Shaping a minibinder against a DNA repair methyltransferase

A proline juts from a loop, with a phenylalanine beside it and helices close by. This is our site on methylated-DNA--[protein]-cysteine S-methyltransferase from Oscillospiraceae. Structures and outcomes here are all computed, by comparing predicted interfaces, and none is measured.

Target: MRKKETIESVRRFSTPFGEAWLGEQNGALSVLCLGEPPADLPQRETELSEGTVRWLHAYFDGARTPFPFPLLPQGTPFQQSIWRGLLEIPYGETRSYAWLAQRAGSPKAFRAAGDACRRNPIWIVIPCHRAIASSGALTGYAGGLAMKQALLALERGNG

Starting binder, 94 residues: PPPPPDPDPERFRRFWLFILEVAAEDFLEEFKRGGMDDDEVFRQLKSFLEELAGMGEPSPGHLSELLKELRKILSNAKDLEELIKAFKKFIKEQ

A model of the two together, with the target as the first chain:
């Protein structure tokens, strides 16, 4: 993925869902996901990386504070528009893929909005778990249906 | 190099207990409003809880034991009433 080619440094950490890593570029968070980082990138503990890890662990503890660092998710202009829309969905709330598509200026593109959500490079911080089908059904989440339900349950229980 | 020290393992256990309880309640409320019969709700809730348990499976010591106990409950329950009763008891006892 092209985001790996632009990442300047990485940081590994543990989550309740397993091992994760984040990547940063130009003083901004560009990747946060489960799994292992590319082996050829330098590992660094920066103010951004340490603050991001603390923020995410607090989120898992039920905190609802805003994320305090710049984001630099790599993607097409349409993906960027969808991800900006996700960031507008308040903690504990959901919006439809249709709502996201309409907000992006492409009201018929709800399937493509779902695809953009699945390609979210910054897990949880860009809250794609807050997007659902217009029917209310929980579909099309990158971590699977149960991951989306778990994150929504966390937020509802602390809302 | 090894990853930095993780937060207190008890935080991950508390997270999972909270999630299991709240997500199961949300699941049941949604399906009751949808009018599904108890047999279908049972199958869906069991499958959902099994998937949640799988997501926590790569976890240290005490969390692993928690998830093993949950999986035993899921395998032993024969209907929705048994599953809900055993699950609520399991949560209370942790």
């Amino acid at each position: 993925m092209r985001k790996k080619e632009t990442i300047e440094s990485v940081r590994r950490f543990s989550t309740p869902f397993g091992e994760a890593w984040l990547g940063e570029q130009n003083g901004a968070l560009s990747v946060l996901c489960l799994g292992e980082p590319p082996a050829d990138l330098p590992q660094r503990e920066t103010e951004l990386s340490e603050g991001t890890v603390r923020w995410l662990h607090a989120y898992f503890d039920g905190a609802r504070t805003p994320f305090p660092f710049p984001l630099l998710p790599q993607g097409t202009p349409f993906q960027q528009s969808i991800w900006r829309g996700l960031l507008e969905i308040p903690y504990g709330e959901t919006r439809s893929y249709a709502w996201l598509a309409q907000r992006a200026g492409s009201p018929k593109a709800f399937r493509a909005a779902g695809d953009a959500c699945r390609r979210n490079p910054i897990w949880i911080v860009i809250p794609c778990h807050r997007a659902i089908a217009s029917s209310g059904a929980l579909t099309g989440y990158a971590g699977g249906l149960a991951m989306k339900q778990a994150l929504l349950a966390l937020e509802r229980g602390n809302g | 190099p090894p990853p930095p020290p993780d937060p207190d393992p008890e935080r991950f256990r508390r997270f999972w207990l909270f999630i299991l309880e709240v997500a199961a309640e949300d699941f049941l409320e949604e399906f009751k409003r949808g009018g599904m019969d108890d047999d279908e709700v049972f199958r869906q809730l069991k499958s959902f809880l099994e998937e949640l348990a799988g997501m926590g499976e790569p976890s240290p010591g005490h969390l692993s034991e928690l998830l093993k106990e949950l999986r035993k409950i899921l395998s032993n329950a024969k209907d929705l009433e048994e599953l809900i009763k055993a699950f609520k008891k399991f949560i209370k006892e942790q």

The binder's first helix runs from target Pro16 and Phe17 toward Leu154 and Arg156, while its second meets target Ala146, Met147 and Gln149. Mutations are always in the binder. Each mutant is compared with the template, the best design so far.

Q: Leu52 rests on target Ala146, and Glu25 has no steady partner. What does E25S+L52Y do?

A: Predicted affinity drops sharply, and the model cannot place the binder reliably. Tyrosine may be too bulky there, though either mutation could be responsible. The template stays.

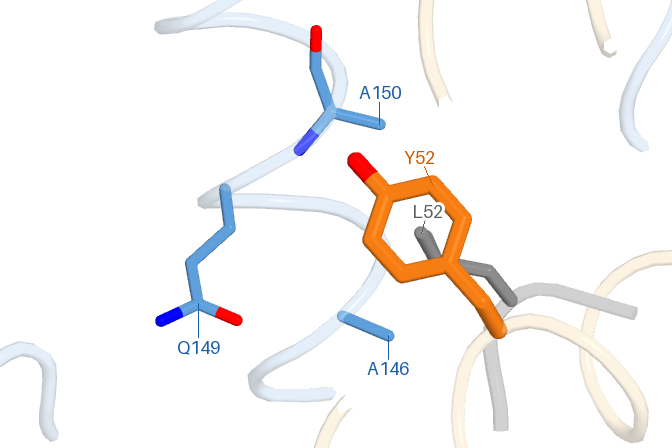
L52Y near target Ala146, Gln149 and Ala150, with the old side chain gray, the new one orange and target residues blue. In every panel, a dashed line is a polar contact in that particular model; the text counts only contacts that most of the models share.

Q: Phe48 lies against target Gln149, and Ser59 grazes target Pro16. What about F48V+S59Y?

A: The modelled interaction gets weaker, so neither is kept. Tyr59 hydrogen-bonds to target Glu19 and the backbone of Thr15 and Gly18, but Val48 hardly reaches Gln149. The lost packing may outweigh those bonds.

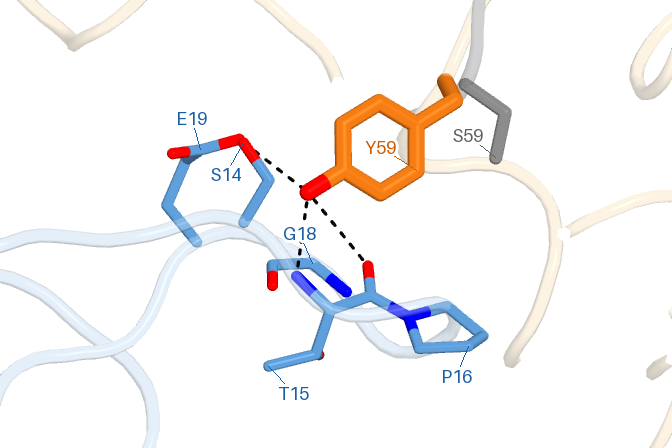
S59Y with target Ser14, Thr15, Pro16, Gly18 and Glu19.

Q: Phe27 has no steady contact, while Glu51 leans on target Ala146. How does F27Y+E51R fare?

A: It is expected to hurt and is dropped. Tyr27 finds target Gln149, and Arg51 only brushes Ala146. These contacts offer no clear explanation.

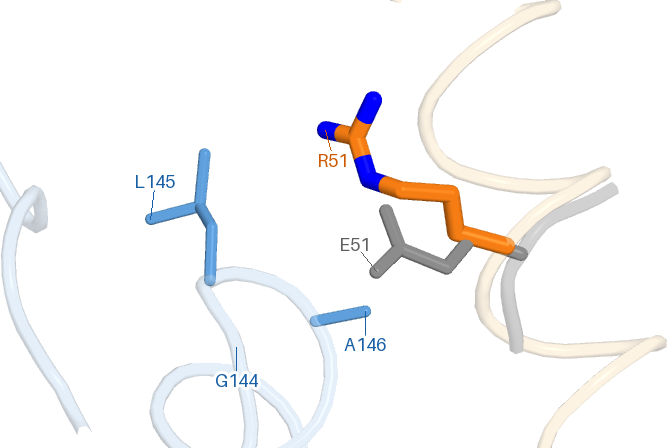
E51R beside target Gly144, Leu145 and Ala146.

Q: Ile19 covers target Ala150, Ala153 and Leu154, Glu51 meets Ala146, and Ser47 has no partner. What follows from I19V+S47A+E51A?

A: Predicted affinity increases, and this becomes the template. Val19 keeps Ala150 and Leu154, Ala51 grazes Ala146, Ala47 stays clear, and binder Val22 gains target Gly157. Smaller side chains may let the helices settle closer, but no mutation is isolated.

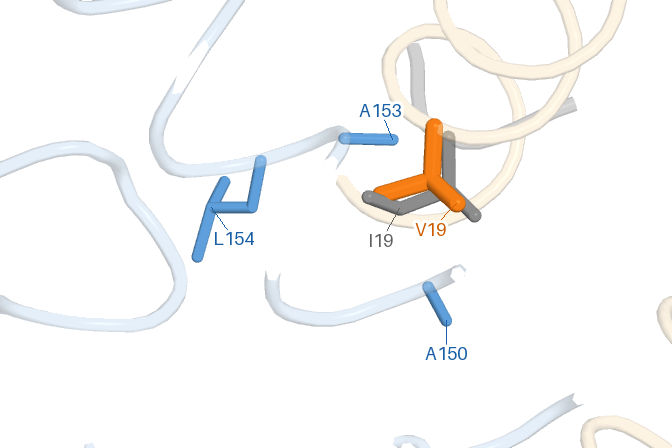
I19V with target Ala150, Ala153 and Leu154.

Q: Glu30 now touches target Leu138, and Met55 nestles among target Phe17, Ala146 and Met147. What happens with E30D+M55L?

A: The mutant is much less likely to bind, by the model, and is discarded. No dependable pose emerges, so contacts cannot tell us why.

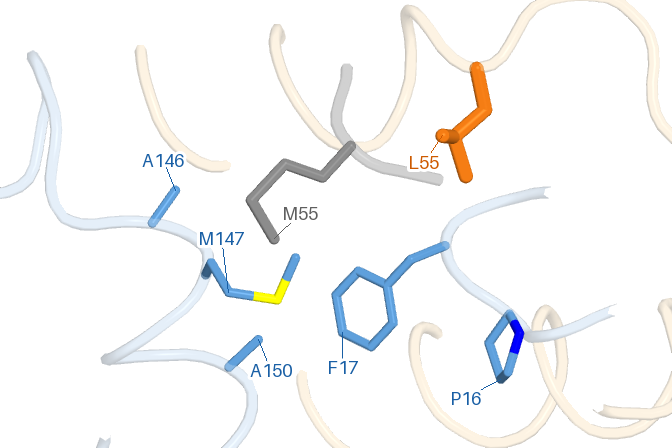
M55L laid onto the earlier design's pose, with target Pro16, Phe17, Ala146, Met147 and Ala150.

Q: Arg11 forms a salt bridge with target Asp61, Phe12 covers target Ser14 through Pro16, and Phe15 meets target Pro16, Phe17, Phe60 and Leu154. Gln44 has no partner. What of R11F+F12D+F15Y+Q44F?

A: The modelled interaction gets far weaker, with no trustworthy pose, and the template stands. Removing a charge pair while adding polar groups to a greasy patch is a plausible cause.

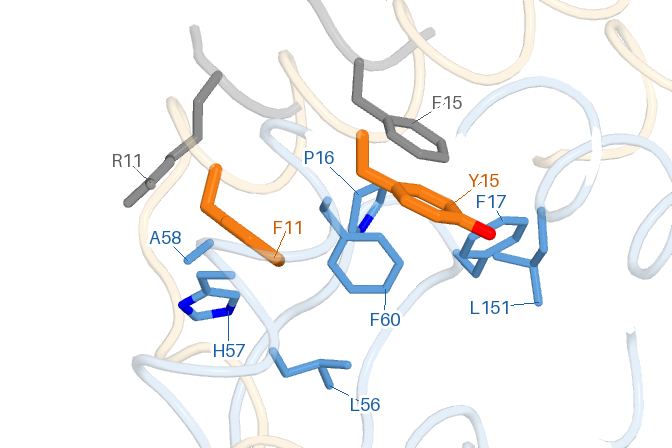
F15Y and R11F laid onto the earlier design's pose, with target residues including Pro16, Phe17, His57 and Phe60.

Q: Pro7 touches target His57, Val22 meets target Ala153 and Gly157, and Ser59 hydrogen-bonds to the target's Pro16 backbone. Met55 sits as before. Where does P7H+V22I+M55L+S59N lead?

A: To a large decrease in predicted affinity, so nothing carries forward. The placement is uncertain and the cause unresolved.

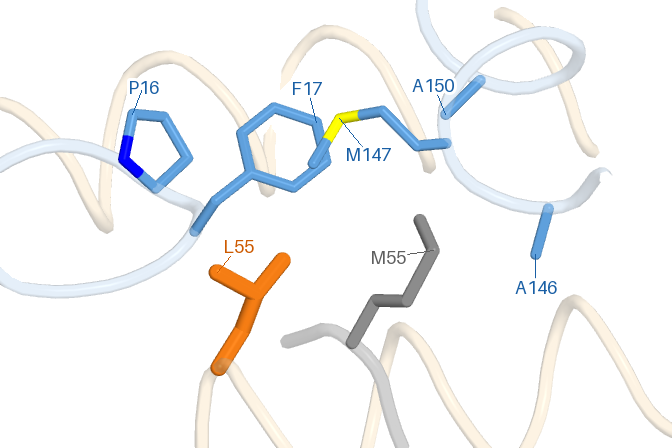
M55L laid onto the earlier design's pose, among target Pro16, Phe17, Ala146, Met147 and Ala150.

Q: Gln44 lacks a partner, and Gly56 just brushes target Pro16. What does Q44N+G56A change?

A: It is expected to help and becomes the template. Neither position changes its contacts, but binder Phe31 gains target Tyr141 and binder Pro60 gains target Ser14. Alanine may steady the second helix, since it favors helices more than glycine does.

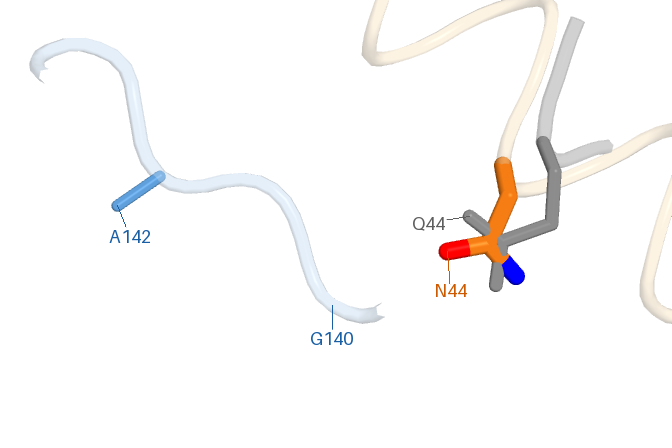
Q44N near target Gly140 and Ala142.

Q: Phe12 and Ser59 still hold the target's Pro16 loop, while Glu30 grazes target Gly136 and Leu138. How about F12W+E30D+S59E?

A: Predicted affinity decreases, and we keep the template. Trp12 reaches target His57 and Phe60, and Asp30 rests on Leu138. However, Glu59 lets go of Pro16, and both Trp12 and binder Pro60 lose target Ser14. A looser grip on that loop may be the cost.

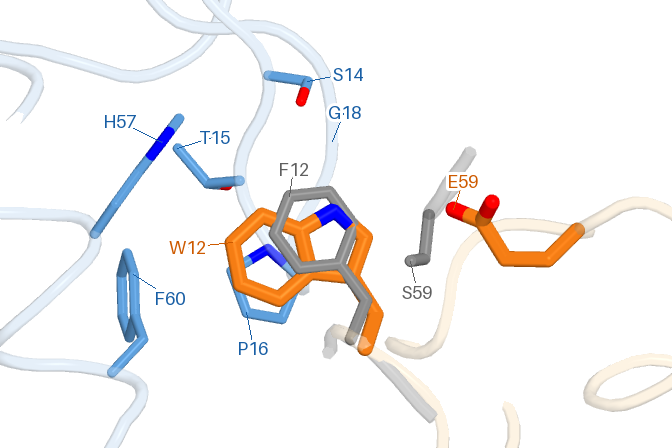
F12W and S59E with target Ser14, Thr15, Pro16, Gly18, His57 and Phe60.

Q: Phe27 now lies on target Tyr141, Leu52 on target Ala146, and Pro60 on target Ser14. What comes of F27Y+L52N+P60V?

A: It is expected to hurt badly and is set aside. Tyr27 shifts to target Thr139, Asn52 only skims the target helix, Val60 loses contact, and binder Phe31 leaves Tyr141. Polar asparagine probably suits an alanine-rich surface poorly.

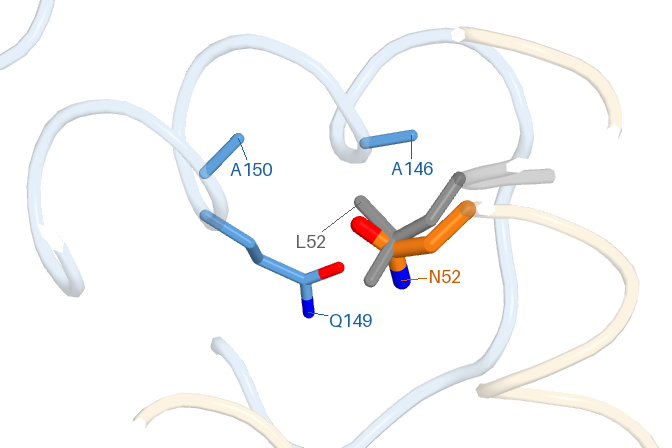
L52N facing target Ala146, Gln149 and Ala150.

Q: Asp26 pairs with target Arg156, Glu30 grazes Gly136 and Leu138, Phe48 meets Gln149, and Asp8 has no partner. What about D8Q+D26S+E30D+F48L?

A: The modelled interaction gets stronger, giving a new template. Asp30 takes over the salt bridge, Ser26 still touches Arg156, and Gln8 stays clear. Leu48 spans target Tyr141 and Gln149, and binder Leu52 moves from Ala146 to Ala150. This rearrangement seemingly outweighs losing binder Phe31's contact and Ser59's hydrogen bond, though the credit cannot be divided.

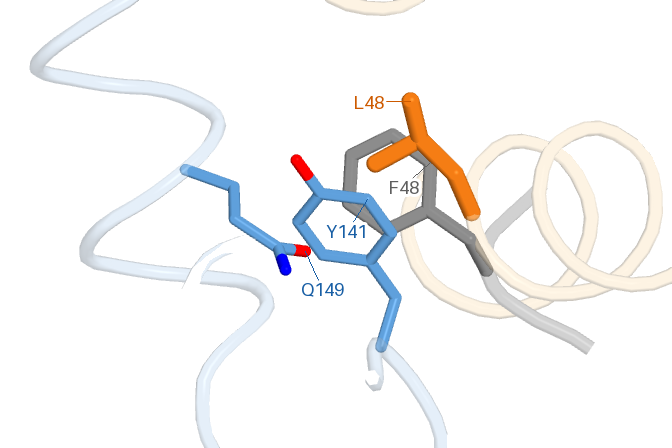
F48L with target Tyr141 and Gln149.

Q: Ala56 and Ser59 touch target Pro16, Pro58 rests on target Phe17, and Pro60 grazes target Ser14, Thr15 and Glu19. What does A56E+P58F+S59G+P60S do?

A: By the model, binding becomes far less likely, so the template remains. Glu56 and Phe58 hold nothing steadily, and Gly59 and Ser60 make only glancing contact. Losing prolines and adding glycine probably slackens the binder's loop.

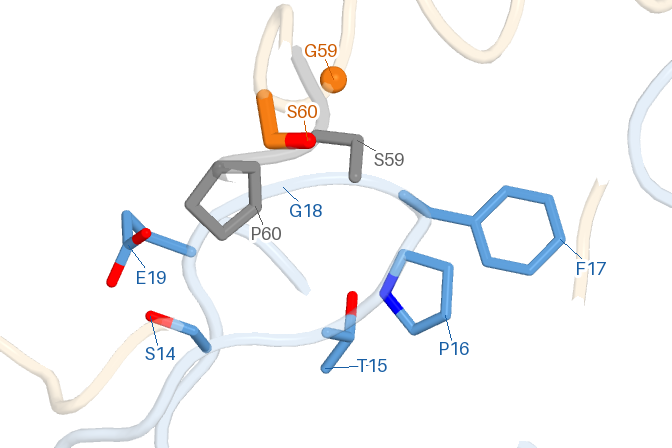
P60S and S59G along target Ser14 through Glu19.

Q: Phe18 covers target Leu154, Gly157 and Asn158, and Phe27 meets target Tyr141. What happens with F18T+F27L?

A: Predicted affinity falls steeply, and both are rejected. Neither new residue holds the target, binder Val19 loses Leu154, and Asp30's salt bridge breaks. The rings apparently supply reach that smaller side chains lack.

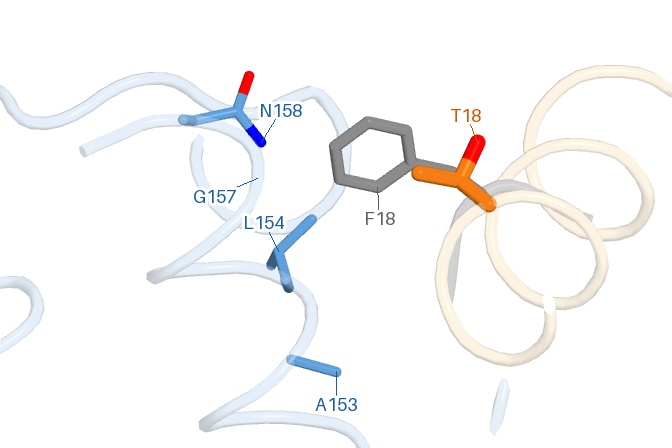
F18T with target Ala153, Leu154, Gly157 and Asn158.

Q: Met36 and Gly54 have no steady partners, while Met55 contacts target Phe17, Ala146 and Met147. How does M36H+G54D+M55L compare?

A: The modelled interaction is about the same, and the template is unchanged. His36 and Asp54 stay clear, and Leu55 keeps methionine's partners. Leucine therefore seems tolerable here, and the earlier losses with M55L may reflect its companion mutations or the older template.

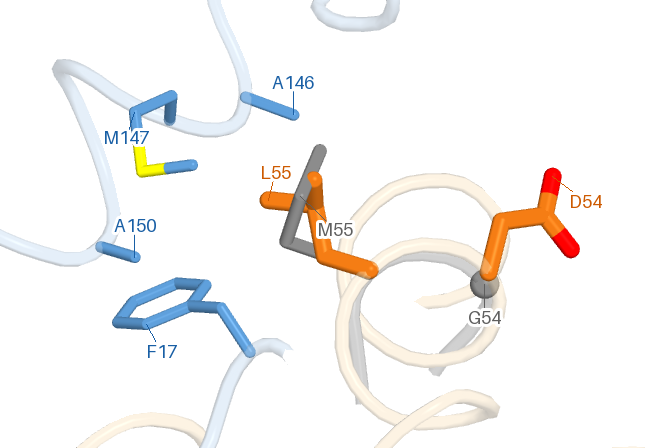
M55L and G54D with target Phe17, Ala146, Met147 and Ala150.

Q: Arg11 pairs with target Asp61, Phe12 covers Ser14 through Pro16, Leu48 spans Tyr141 and Gln149, and Pro58 meets Phe17. What of R11K+F12V+L48I+P58S?

A: The modelled interaction gets much weaker, and none is retained. Lys11 preserves the salt bridge, but Val12 keeps only Pro16, Ile48 only Tyr141, and Ser58 nothing. Binder Trp16 and Ser59 also stop packing against target Pro16. New contacts from the binder's tail apparently cannot compensate.

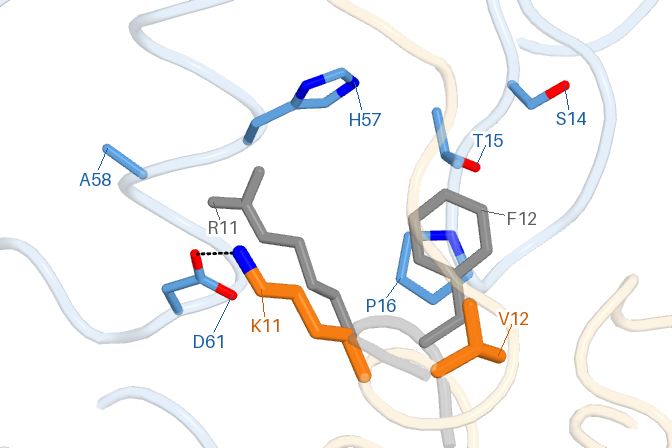
F12V and R11K with target Ser14, Thr15, Pro16, His57, Ala58 and Asp61.

Q: With Phe12 on target Ser14 through Pro16, and Pro58 on target Phe17, what does F12I+P58R do?

A: Predicted affinity decreases, so the template holds. Ile12 touches only Pro16, Arg58 merely grazes target Gly18, and binder Val19 loses target Leu154. The binder's tail gains target Val53 and His57, but thinner coverage of the loop probably matters more.

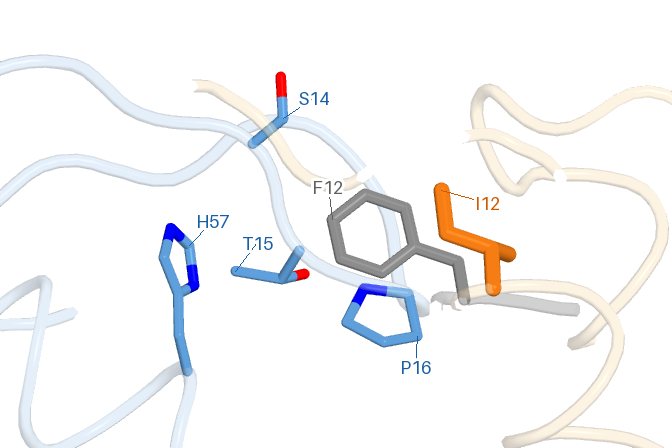
F12I with target Ser14, Thr15, Pro16 and His57.

The best design overall carries D8Q+I19V+D26S+E30D+Q44N+S47A+F48L+E51A+G56A. Its interface is confidently modelled, and its predicted affinity is far above the starting binder's.

Final binder: PPPPPDPQPERFRRFWLFVLEVAAESFLEDFKRGGMDDDEVFRNLKALLEALAGMAEPSPGHLSELLKELRKILSNAKDLEELIKAFKKFIKEQ

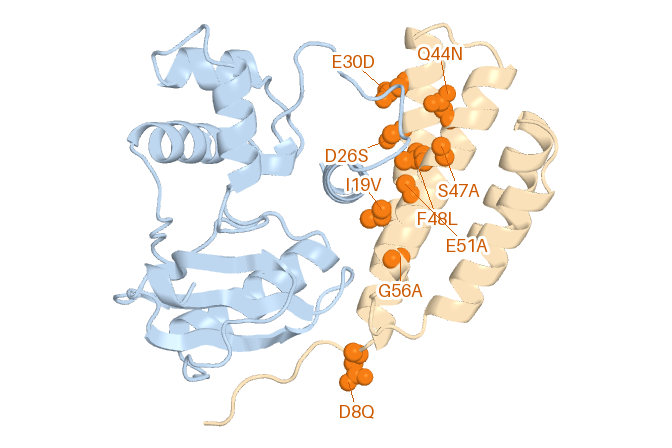
The whole final complex, with the target pale blue, the binder pale orange and side chains that differ from the start as orange spheres.

What does this target want? The predictions favor nonpolar rings around its Pro16 and Phe17, supplied by binder Phe12, Phe15, Trp16 and Pro58, with small Ser59 alongside. Against the target helix running from Ala146 to Asn158, they favor compact Val19 and Val22, a ring at binder position 18, leucines at 48 and 52, and methionine or perhaps leucine at 55. Binder Phe27 and Leu48 cover target Tyr141. At the edges, they favor a positive residue at binder position 11 for target Asp61 and an acid within reach of target Arg156.

Since mutations came in groups, the cautions are inferences. The predictions argue against shrinking binder Phe12 or Phe18, putting bulky or polar residues at 52, and replacing the prolines at 58 and 60. They also suggest that a new hydrogen bond may not repay lost packing.